Designing a minibinder against a phage tail protein

The target is a phage tail protein from Paracoccaceae, with this sequence: MKRSLMRWALTLEGPVSVPDGAGGAIAGWQARGVVHASLEPLTGREALAGAAGVSRVPYRIIVAAAPEGAPSRPGPRDRFRHGTRVFEILAVSAVGAAGQFLECRAIEEVTV

We start from this minibinder: SVKKIIKDFWKKNKNKGMSEEEADELAEKLAKASKKKNEDYIRYYAYSFILFIGNEDPDEFLKYIKELFSQ

Here is the predicted structure of the unmutated complex.
Amino acid sequence: MKRSLMRWALTLEGPVSVPDGAGGAIAGWQARGVVHASLEPLTGREALAGAAGVSRVPYRIIVAAAPEGAPSRPGPRDRFRHGTRVFEILAVSAVGAAGQFLECRAIEEVTV
Amino acid sequence: SVKKIIKDFWKKNKNKGMSEEEADELAEKLAKASKKKNEDYIRYYAYSFILFIGNEDPDEFLKYIKELFSQ
Repeated sequence: MKRSLMRWALTLEGPVSVPDGAGGAIAGWQARGVVHASLEPLTGREALAGAAGVSRVPYRIIVAAAPEGAPSRPGPRDRFRHGTRVFEILAVSAVGAAGQFLECRAIEEVTV
Repeated sequence: SVKKIIKDFWKKNKNKGMSEEEADELAEKLAKASKKKNEDYIRYYAYSFILFIGNEDPDEFLKYIKELFSQ
């Protein structure tokens, strides 16, 4: 029986400081590319928010392993975006017999 | 051609989130990597497409792509 997977194009974003044109800078995010990913929630169901009014849903996100140094290679300071949904990357490890995929452990925070 | 193969597979799977523009860009990148014989990027773009269309059988698709480049 095959796993049920979501397959989405995600925007990979890295942290950046952007000049505001007035001599200051604003912390922000820079798109580095679109990656095609499989996503699987790790809890098996979306939990209702507990005491904090925020649902933190862990995800296993698999992408092809971009070459070292490529803009589309995700790292732990990065995040994925799908529309208004944001997935913060917590850890990245190579998987597959030849290291051809990266497993990204990520968290989506959903306000309730 | 590689571009045609990617676009045909994309059409069969268009409701899985890849836009036509994304499929065109991926097909172009894969074709470029193939002309340069850049195996790292050939594998990267092919595996990216396999995640989109398939059930985690990347070696079968990669064999198909490699056979086309041998012709």

Every structure and every verdict on binding here comes from computation, not from experiment.

Our first design makes the replacement Pro58→Glu in the binder's fourth helix, and predicted binding is stronger. Neither side chain keeps a contact with the target, so the contacts don't explain the gain. The effect may be indirect, through the way this helix begins. Glu58 is carried forward in the best design so far.

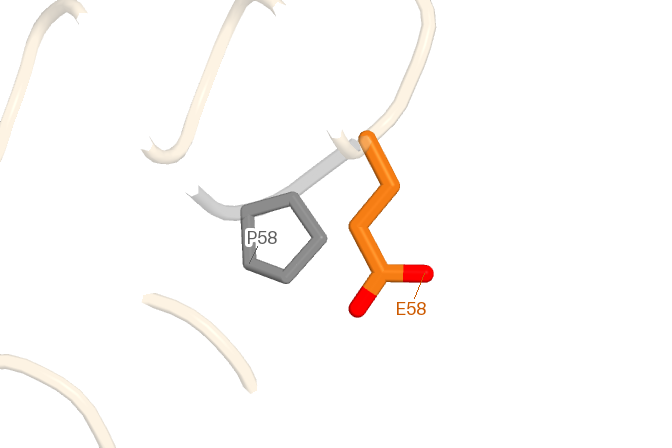
Pro58→Glu, with the old binder laid onto the new pose, the old side chain gray and the new one orange; target residues, blue in close-ups, are too distant to appear. In every panel, a dashed line is a polar contact in that particular model; the text follows the consensus of the predictions, so the two can differ.

Next comes Tyr47→Asn/Leu51→Ser/Tyr64→Glu, and predicted affinity is far lower. In the binder's third helix, Leu51 lies against the target's Ile62, Val63 and Phe101, whereas serine meets target Met6 instead. Asn47 keeps the tyrosine's contact with target Gln100 but loses Phe101, and binder position 64 stays off the interface. The pose shifts, and binder Glu22 gains a hydrogen bond to target His36 while binder Glu58 forms a salt bridge with target Arg3. These polar links apparently cannot make up for the lost hydrophobic packing.

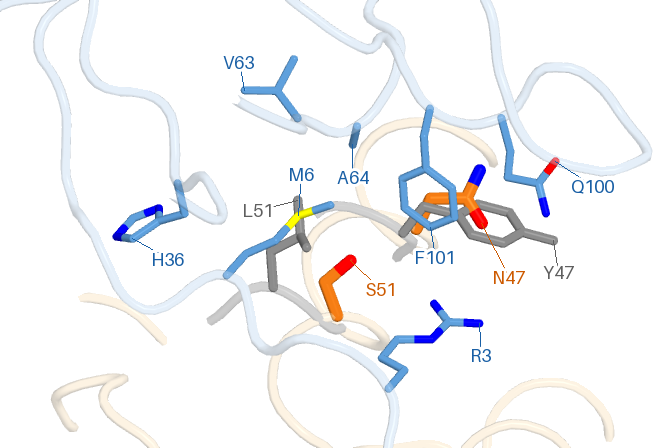
Leu51→Ser and Tyr47→Asn, with target residues including Met6, Val63, Gln100 and Phe101.

With Ser34→Ala/Phe52→Gly/Asn55→Met, computed binding goes up sharply. Binder positions 34, in the second helix, and 55, in a loop, make no lasting target contact before or after. Phe52 makes none either, but Gly52 grazes the target's Arg7 and His36, and its neighbour Leu51 now also reaches target Ala37. Removing a bulky ring may let the third helix settle closer, and alanine may steady the second helix, but we cannot credit any one replacement. All three join Glu58 in the best design so far.

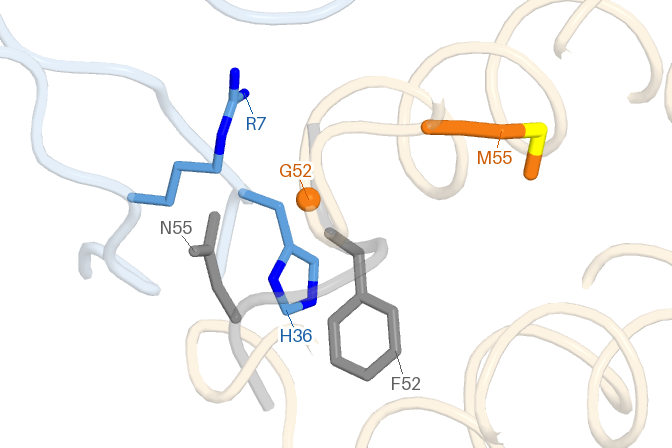
Phe52→Gly and Asn55→Met, with the target's Arg7 and His36.

On that background, Leu62→Tyr ranks worse. This position in the binder's fourth helix has no steady contact with the target as either residue. Elsewhere, binder Leu26 comes to rest against target His36, so the larger side chain may rearrange the helices, though the contacts offer no direct reason for the loss. The binder keeps Leu62.

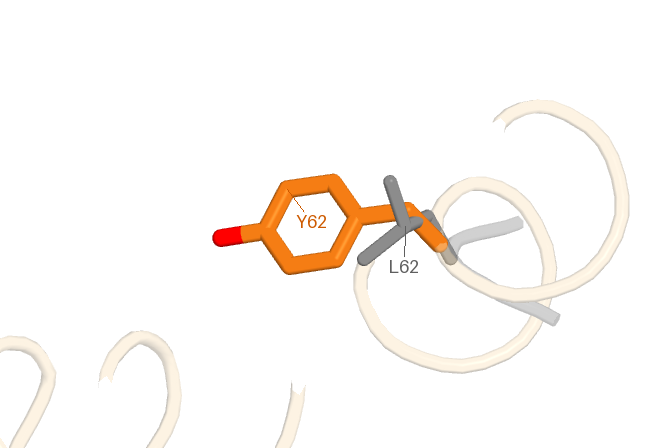
Leu62→Tyr in the binder, with no target residue near enough to draw.

Ser19→Thr leaves predicted binding about the same. Threonine keeps the hydroxyl and adds a methyl group, at a binder loop position where neither residue engages the target. We stay with serine.

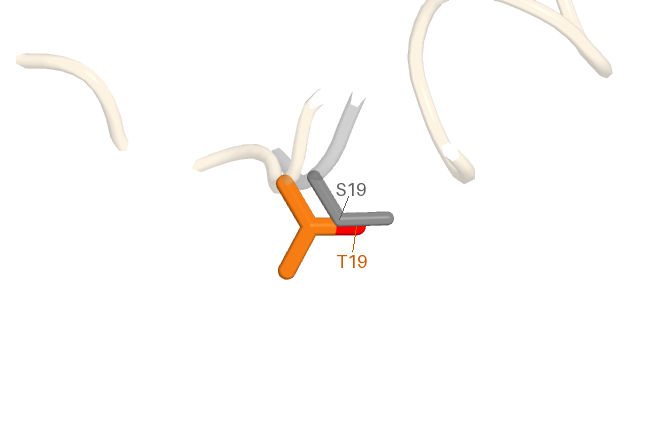
Ser19→Thr, with no target residue within drawing range.

Ala27→Gly, in the binder's second helix, is predicted to be tolerated. Neither residue holds a contact with the target. Glycine usually costs a helix some stability, but the ranking hardly moves, and the replacement is not carried forward.

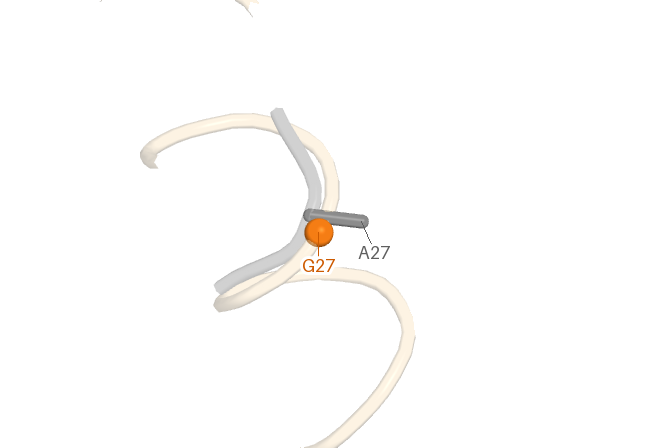
Ala27→Gly, with no target residue close enough to show.

Further along that helix, Lys36→Glu ranks about level with the best design so far. Reversing a charge can matter greatly beside a charged partner, but neither side chain has a steady partner on the target, which probably explains the indifference. Lys36 remains.

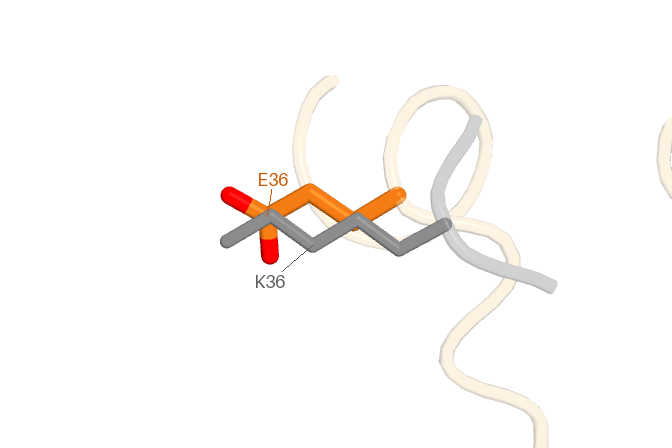
Lys36→Glu in the binder, too far from the target for any of its residues to be drawn.

Now take Asp40→Gly in the third helix: computed binding is essentially unchanged. The aspartate rests against Pro67 in a target loop, while glycine only brushes it. So a residue can sit at the interface and yet, it seems, contribute little through its side chain. With nothing gained, we keep Asp40.

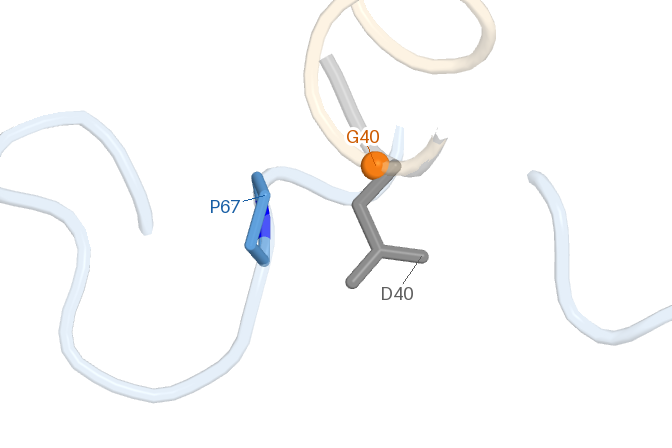
Asp40→Gly beside the target's Pro67.

Leu51→Phe is predicted to be severely damaging. The binder's leucine fits against Ala37, Ile62, Val63 and Phe101 on the target's strands and makes a backbone hydrogen bond to target Arg7. Phenylalanine adds the target's His36 and Ser38 but loses Val63 and the hydrogen bond, and binder Glu22 comes away from His36. Both side chains are hydrophobic, so the likely issue is shape: a broad, flat ring may not seat where the branched leucine does. Leucine stays.

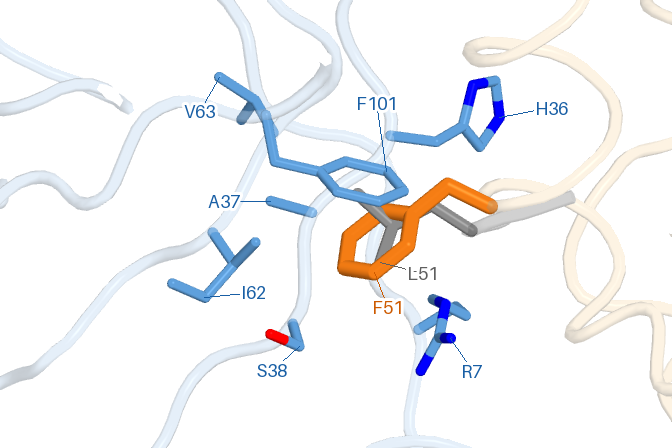
Leu51→Phe among the target's Arg7, His36, Ala37, Ser38, Ile62, Val63 and Phe101.

With Asn15→Asp, predicted affinity is about the same. The asparagine, in a binder loop, has no regular target partner, while aspartate forms a salt bridge with target Arg7. A charge pair near the surface often earns little more than it pays for shedding water, and that may be the case here. The replacement is not kept.

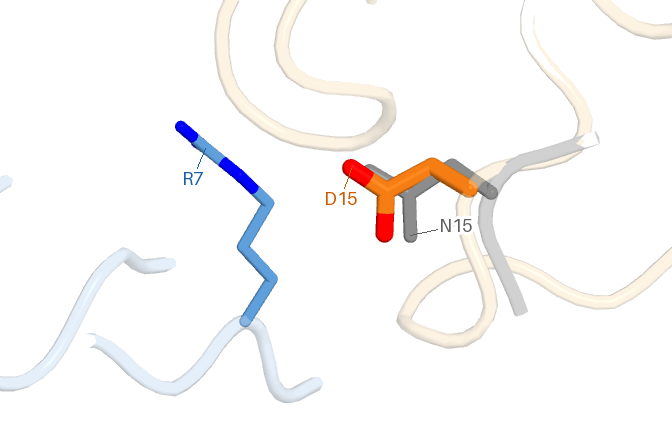
Asn15→Asp with the target's Arg7.

In the same loop, Met18→Trp makes predicted binding much weaker. Both residues lean on the target's His36, so the contacts alone don't account for the drop. Possibly the slender, flexible methionine adapts to a space that a rigid indole cannot. We keep Met18.

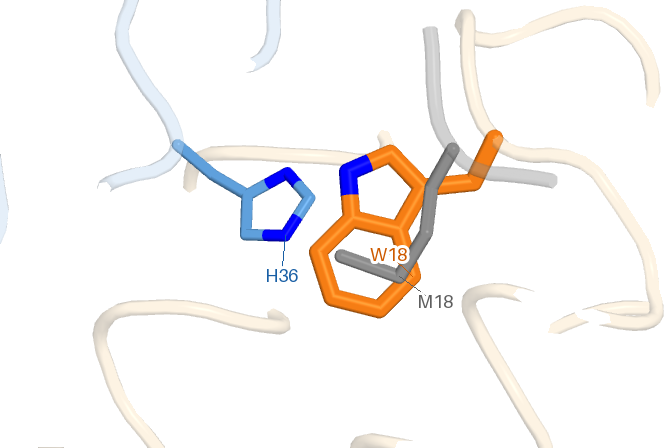
Met18→Trp beside the target's His36.

The combination Lys14→Pro/Asp40→Gly/Leu62→Tyr ranks worse and is set aside. Binder positions 14, in a loop, and 62 stay off the target, and Gly40 again has only a glancing contact with target Pro67. We have seen Asp40→Gly make little difference alone and Leu62→Tyr rank worse alone, so the tyrosine is the natural suspect. The proline's own effect is unknown.

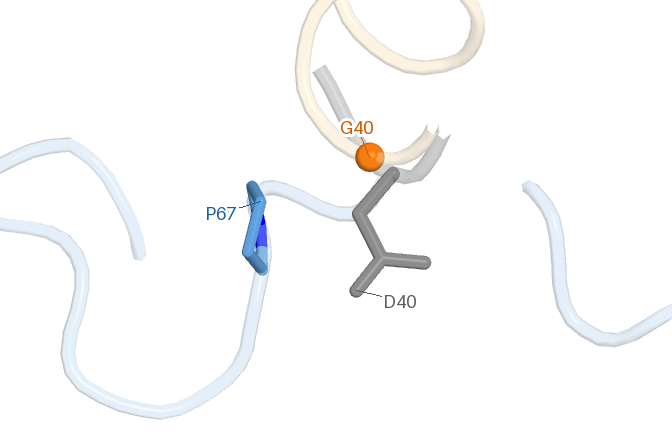
Asp40→Gly in this combined design, with the target's Pro67.

For Tyr41→Met/Tyr44→Arg/Ile53→Arg, all in the third helix, computed binding goes down steeply. In the best design so far, Tyr44 lies along the target's Ala64, Ala65, Ala66 and Pro67, Tyr41 also meets Pro67, and Ile53 just reaches target Arg7. The variant has no reliable pose, so we cannot describe new contacts. Alanines and a proline offer a nonpolar surface that plausibly suits aromatic rings better than a charged arginine, though the three effects cannot be separated.

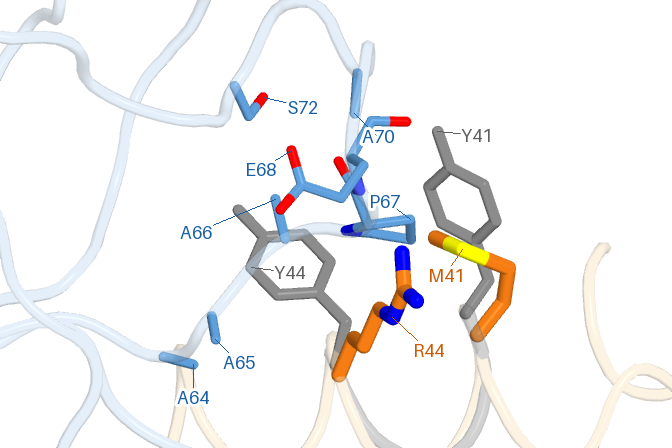
Tyr44→Arg and Tyr41→Met, laid onto the earlier design's pose, with target residues including Ala64, Ala65, Ala66 and Pro67.

Met18→Leu/Asp40→Glu/Tyr44→Lys gives far lower predicted affinity. Beforehand, binder Met18 touches target His36, Asp40 touches target Pro67, and Tyr44 covers the target stretch from Ala64 to Pro67. Afterwards, the binder cannot be placed with any certainty. Since position 40 tolerates even glycine, losing the Tyr44 ring seems a likelier cause, but position 18 has also proved sensitive and could share the blame.

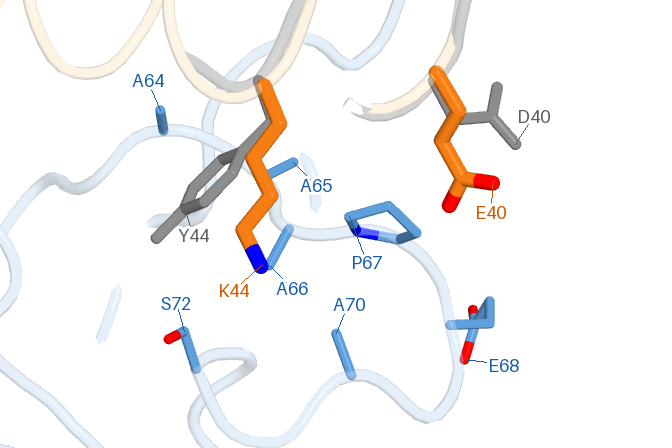
Tyr44→Lys and Asp40→Glu, overlaid on the earlier design's pose, with the target's Ala64 to Glu68, Ala70 and Ser72.

The design with Met18→Tyr/Glu22→Leu/Tyr41→His ranks far worse. Around target His36 there is no shortage of contact: binder Tyr18 hydrogen-bonds to it where methionine simply packed, Leu22 in the second helix touches it as glutamate did, and Leu26 joins in. At target Pro67, however, binder His41 loses the contact that tyrosine made, and the unchanged Tyr44 loses its hold on that proline too. The additions at one patch seem not to repay the losses at the other, and none of these replacements is kept.

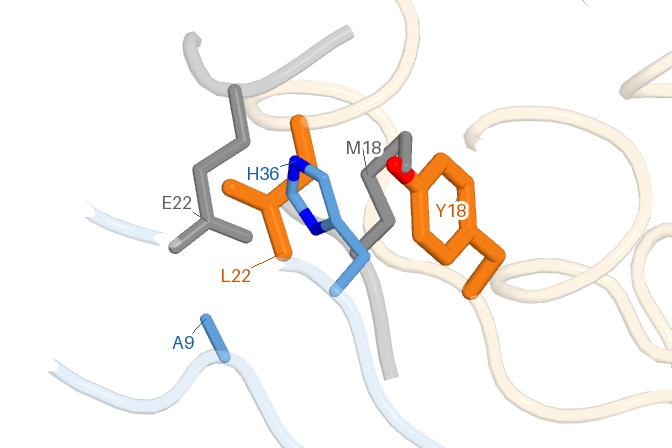
Met18→Tyr and Glu22→Leu, with the target's Ala9 and His36.

With Asn15→Gln/Tyr41→Phe/Tyr44→Ile, predicted binding is much weaker, and no trustworthy pose emerges. Binder Asn15 has no steady contact to lose, and Phe41 retains the ring of a residue that sits against target Pro67. Suspicion therefore falls on Ile44, although it is not tested alone. If that reading holds, being hydrophobic is not enough to cover the target's Ala64 to Pro67, and the broad face of tyrosine matters.

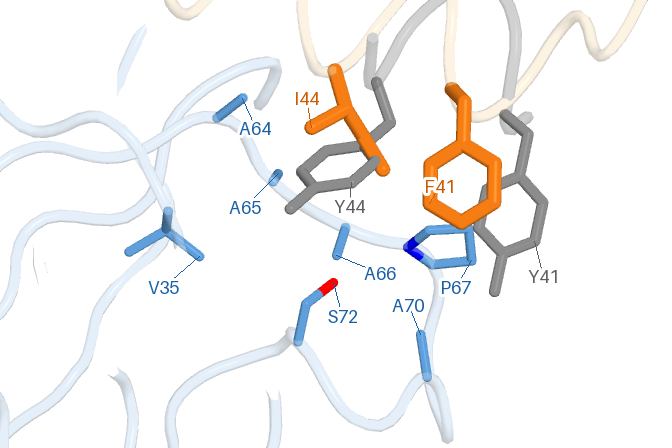
Tyr44→Ile and Tyr41→Phe, with target residues including Val35 and Ala64 to Pro67.

Glu22→Ser is predicted to be tolerated, with no clear change in rank. Glutamate lies against target His36, and the shorter serine scarcely reaches it. Binder Leu26 picks up a contact with that histidine, which may compensate. The best design so far retains Glu22.

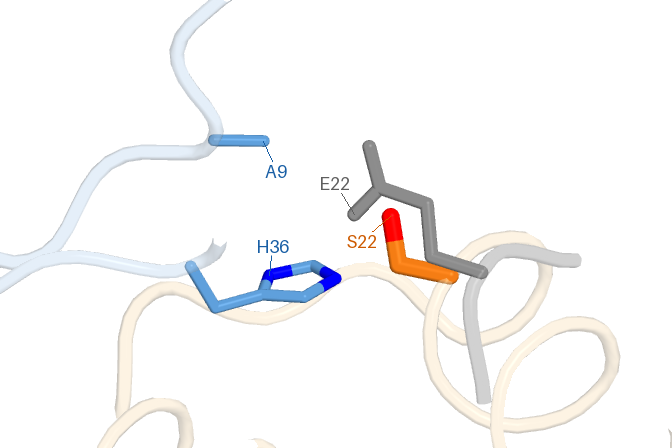
Glu22→Ser with the target's Ala9 and His36.

Tyr44→Arg/Leu51→Phe/Gly52→Leu is predicted to be highly damaging. It alters the binder residue covering target Ala64 to Pro67, the one seated against target Ile62 and Phe101, and the glycine that skims target Arg7 and His36. The resulting pose is too uncertain to read contacts from. Leu51→Phe causes a large loss by itself, so we cannot tell how much the arginine or the added bulk at position 52 contributes.

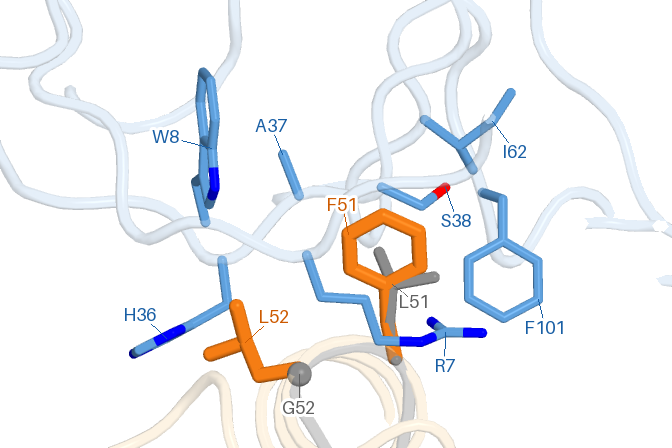
Leu51→Phe and Gly52→Leu, laid onto the earlier design's pose, with target residues including Arg7, His36, Ile62 and Phe101.

With Glu22→His/Leu51→Arg/Ile53→Ser, computed binding goes down a long way. Binder Arg51 keeps only target Phe101, giving up Ala37, Ile62, Val63 and the backbone hydrogen bond to Arg7. Binder Ser53 loses the isoleucine's faint touch on target Arg7, while His22 still meets target His36, and Tyr44 gains target Ser72. Putting a charge on a hydrophobic patch is the most likely cause, in keeping with the poor showing of every other substitute for Leu51.

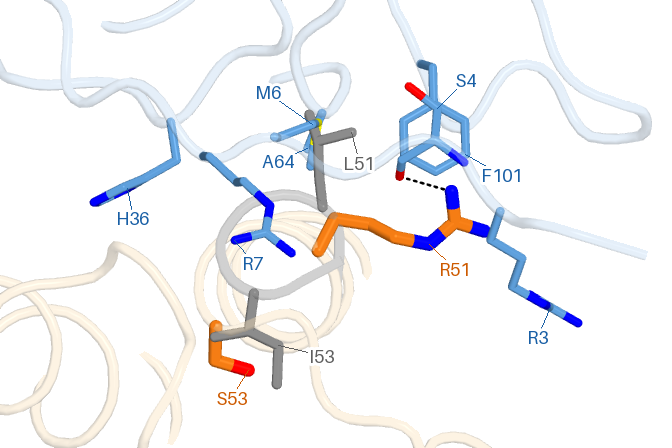
Leu51→Arg and Ile53→Ser, with target residues including Met6, Arg7, His36 and Phe101.

The best design overall therefore carries Ser34→Ala/Phe52→Gly/Asn55→Met/Pro58→Glu. Its predicted binding is far stronger than that of the starting design, and its interface is modelled with confidence. Here is its sequence: SVKKIIKDFWKKNKNKGMSEEEADELAEKLAKAAKKKNEDYIRYYAYSFILGIGMEDEDEFLKYIKELFSQ

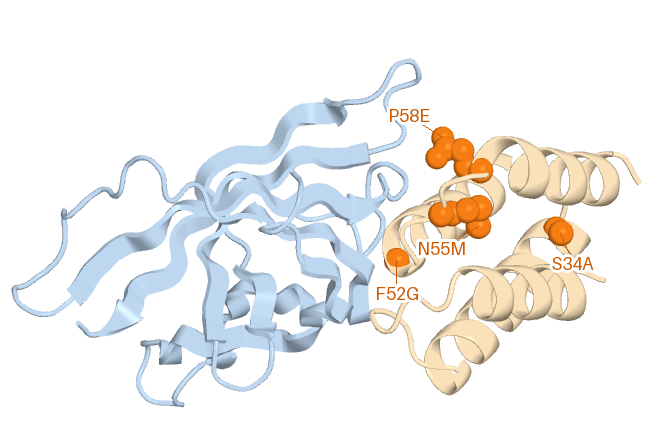
The whole final complex, with the target pale blue, the binder pale orange and the side chains that differ from the start as orange spheres.

So what does this target want from a binder? The predictions favor a helix that spans two largely nonpolar patches. At binder position 51 they favor leucine, fitted against the target's Ala37, Ile62, Val63 and Phe101, with a backbone hydrogen bond to Arg7. At position 44 they favor tyrosine lying along the target's Ala64 to Pro67. Binder Tyr41 supports it at target Pro67, and binder Tyr47 covers target Gln100 and Phe101. The case for leucine includes a single replacement, while the case for the tyrosines rests on combined changes.

Around that core, the predictions favor flexible methionine at binder position 18, against target His36, and the package of Gly52, Ala34 and Met55, along with Glu58. None of those four replacements makes a substantial contact itself, so they may help by shaping how the binder folds and sits. Binder positions 22 and 40 accept smaller residues, and an added salt bridge to target Arg7 brings no predicted benefit. What the predictions advise against is a ring, a charge or a small polar residue at binder position 51, a bulky aromatic at 18, tyrosine at 62, and giving up the aromatic ring at 44.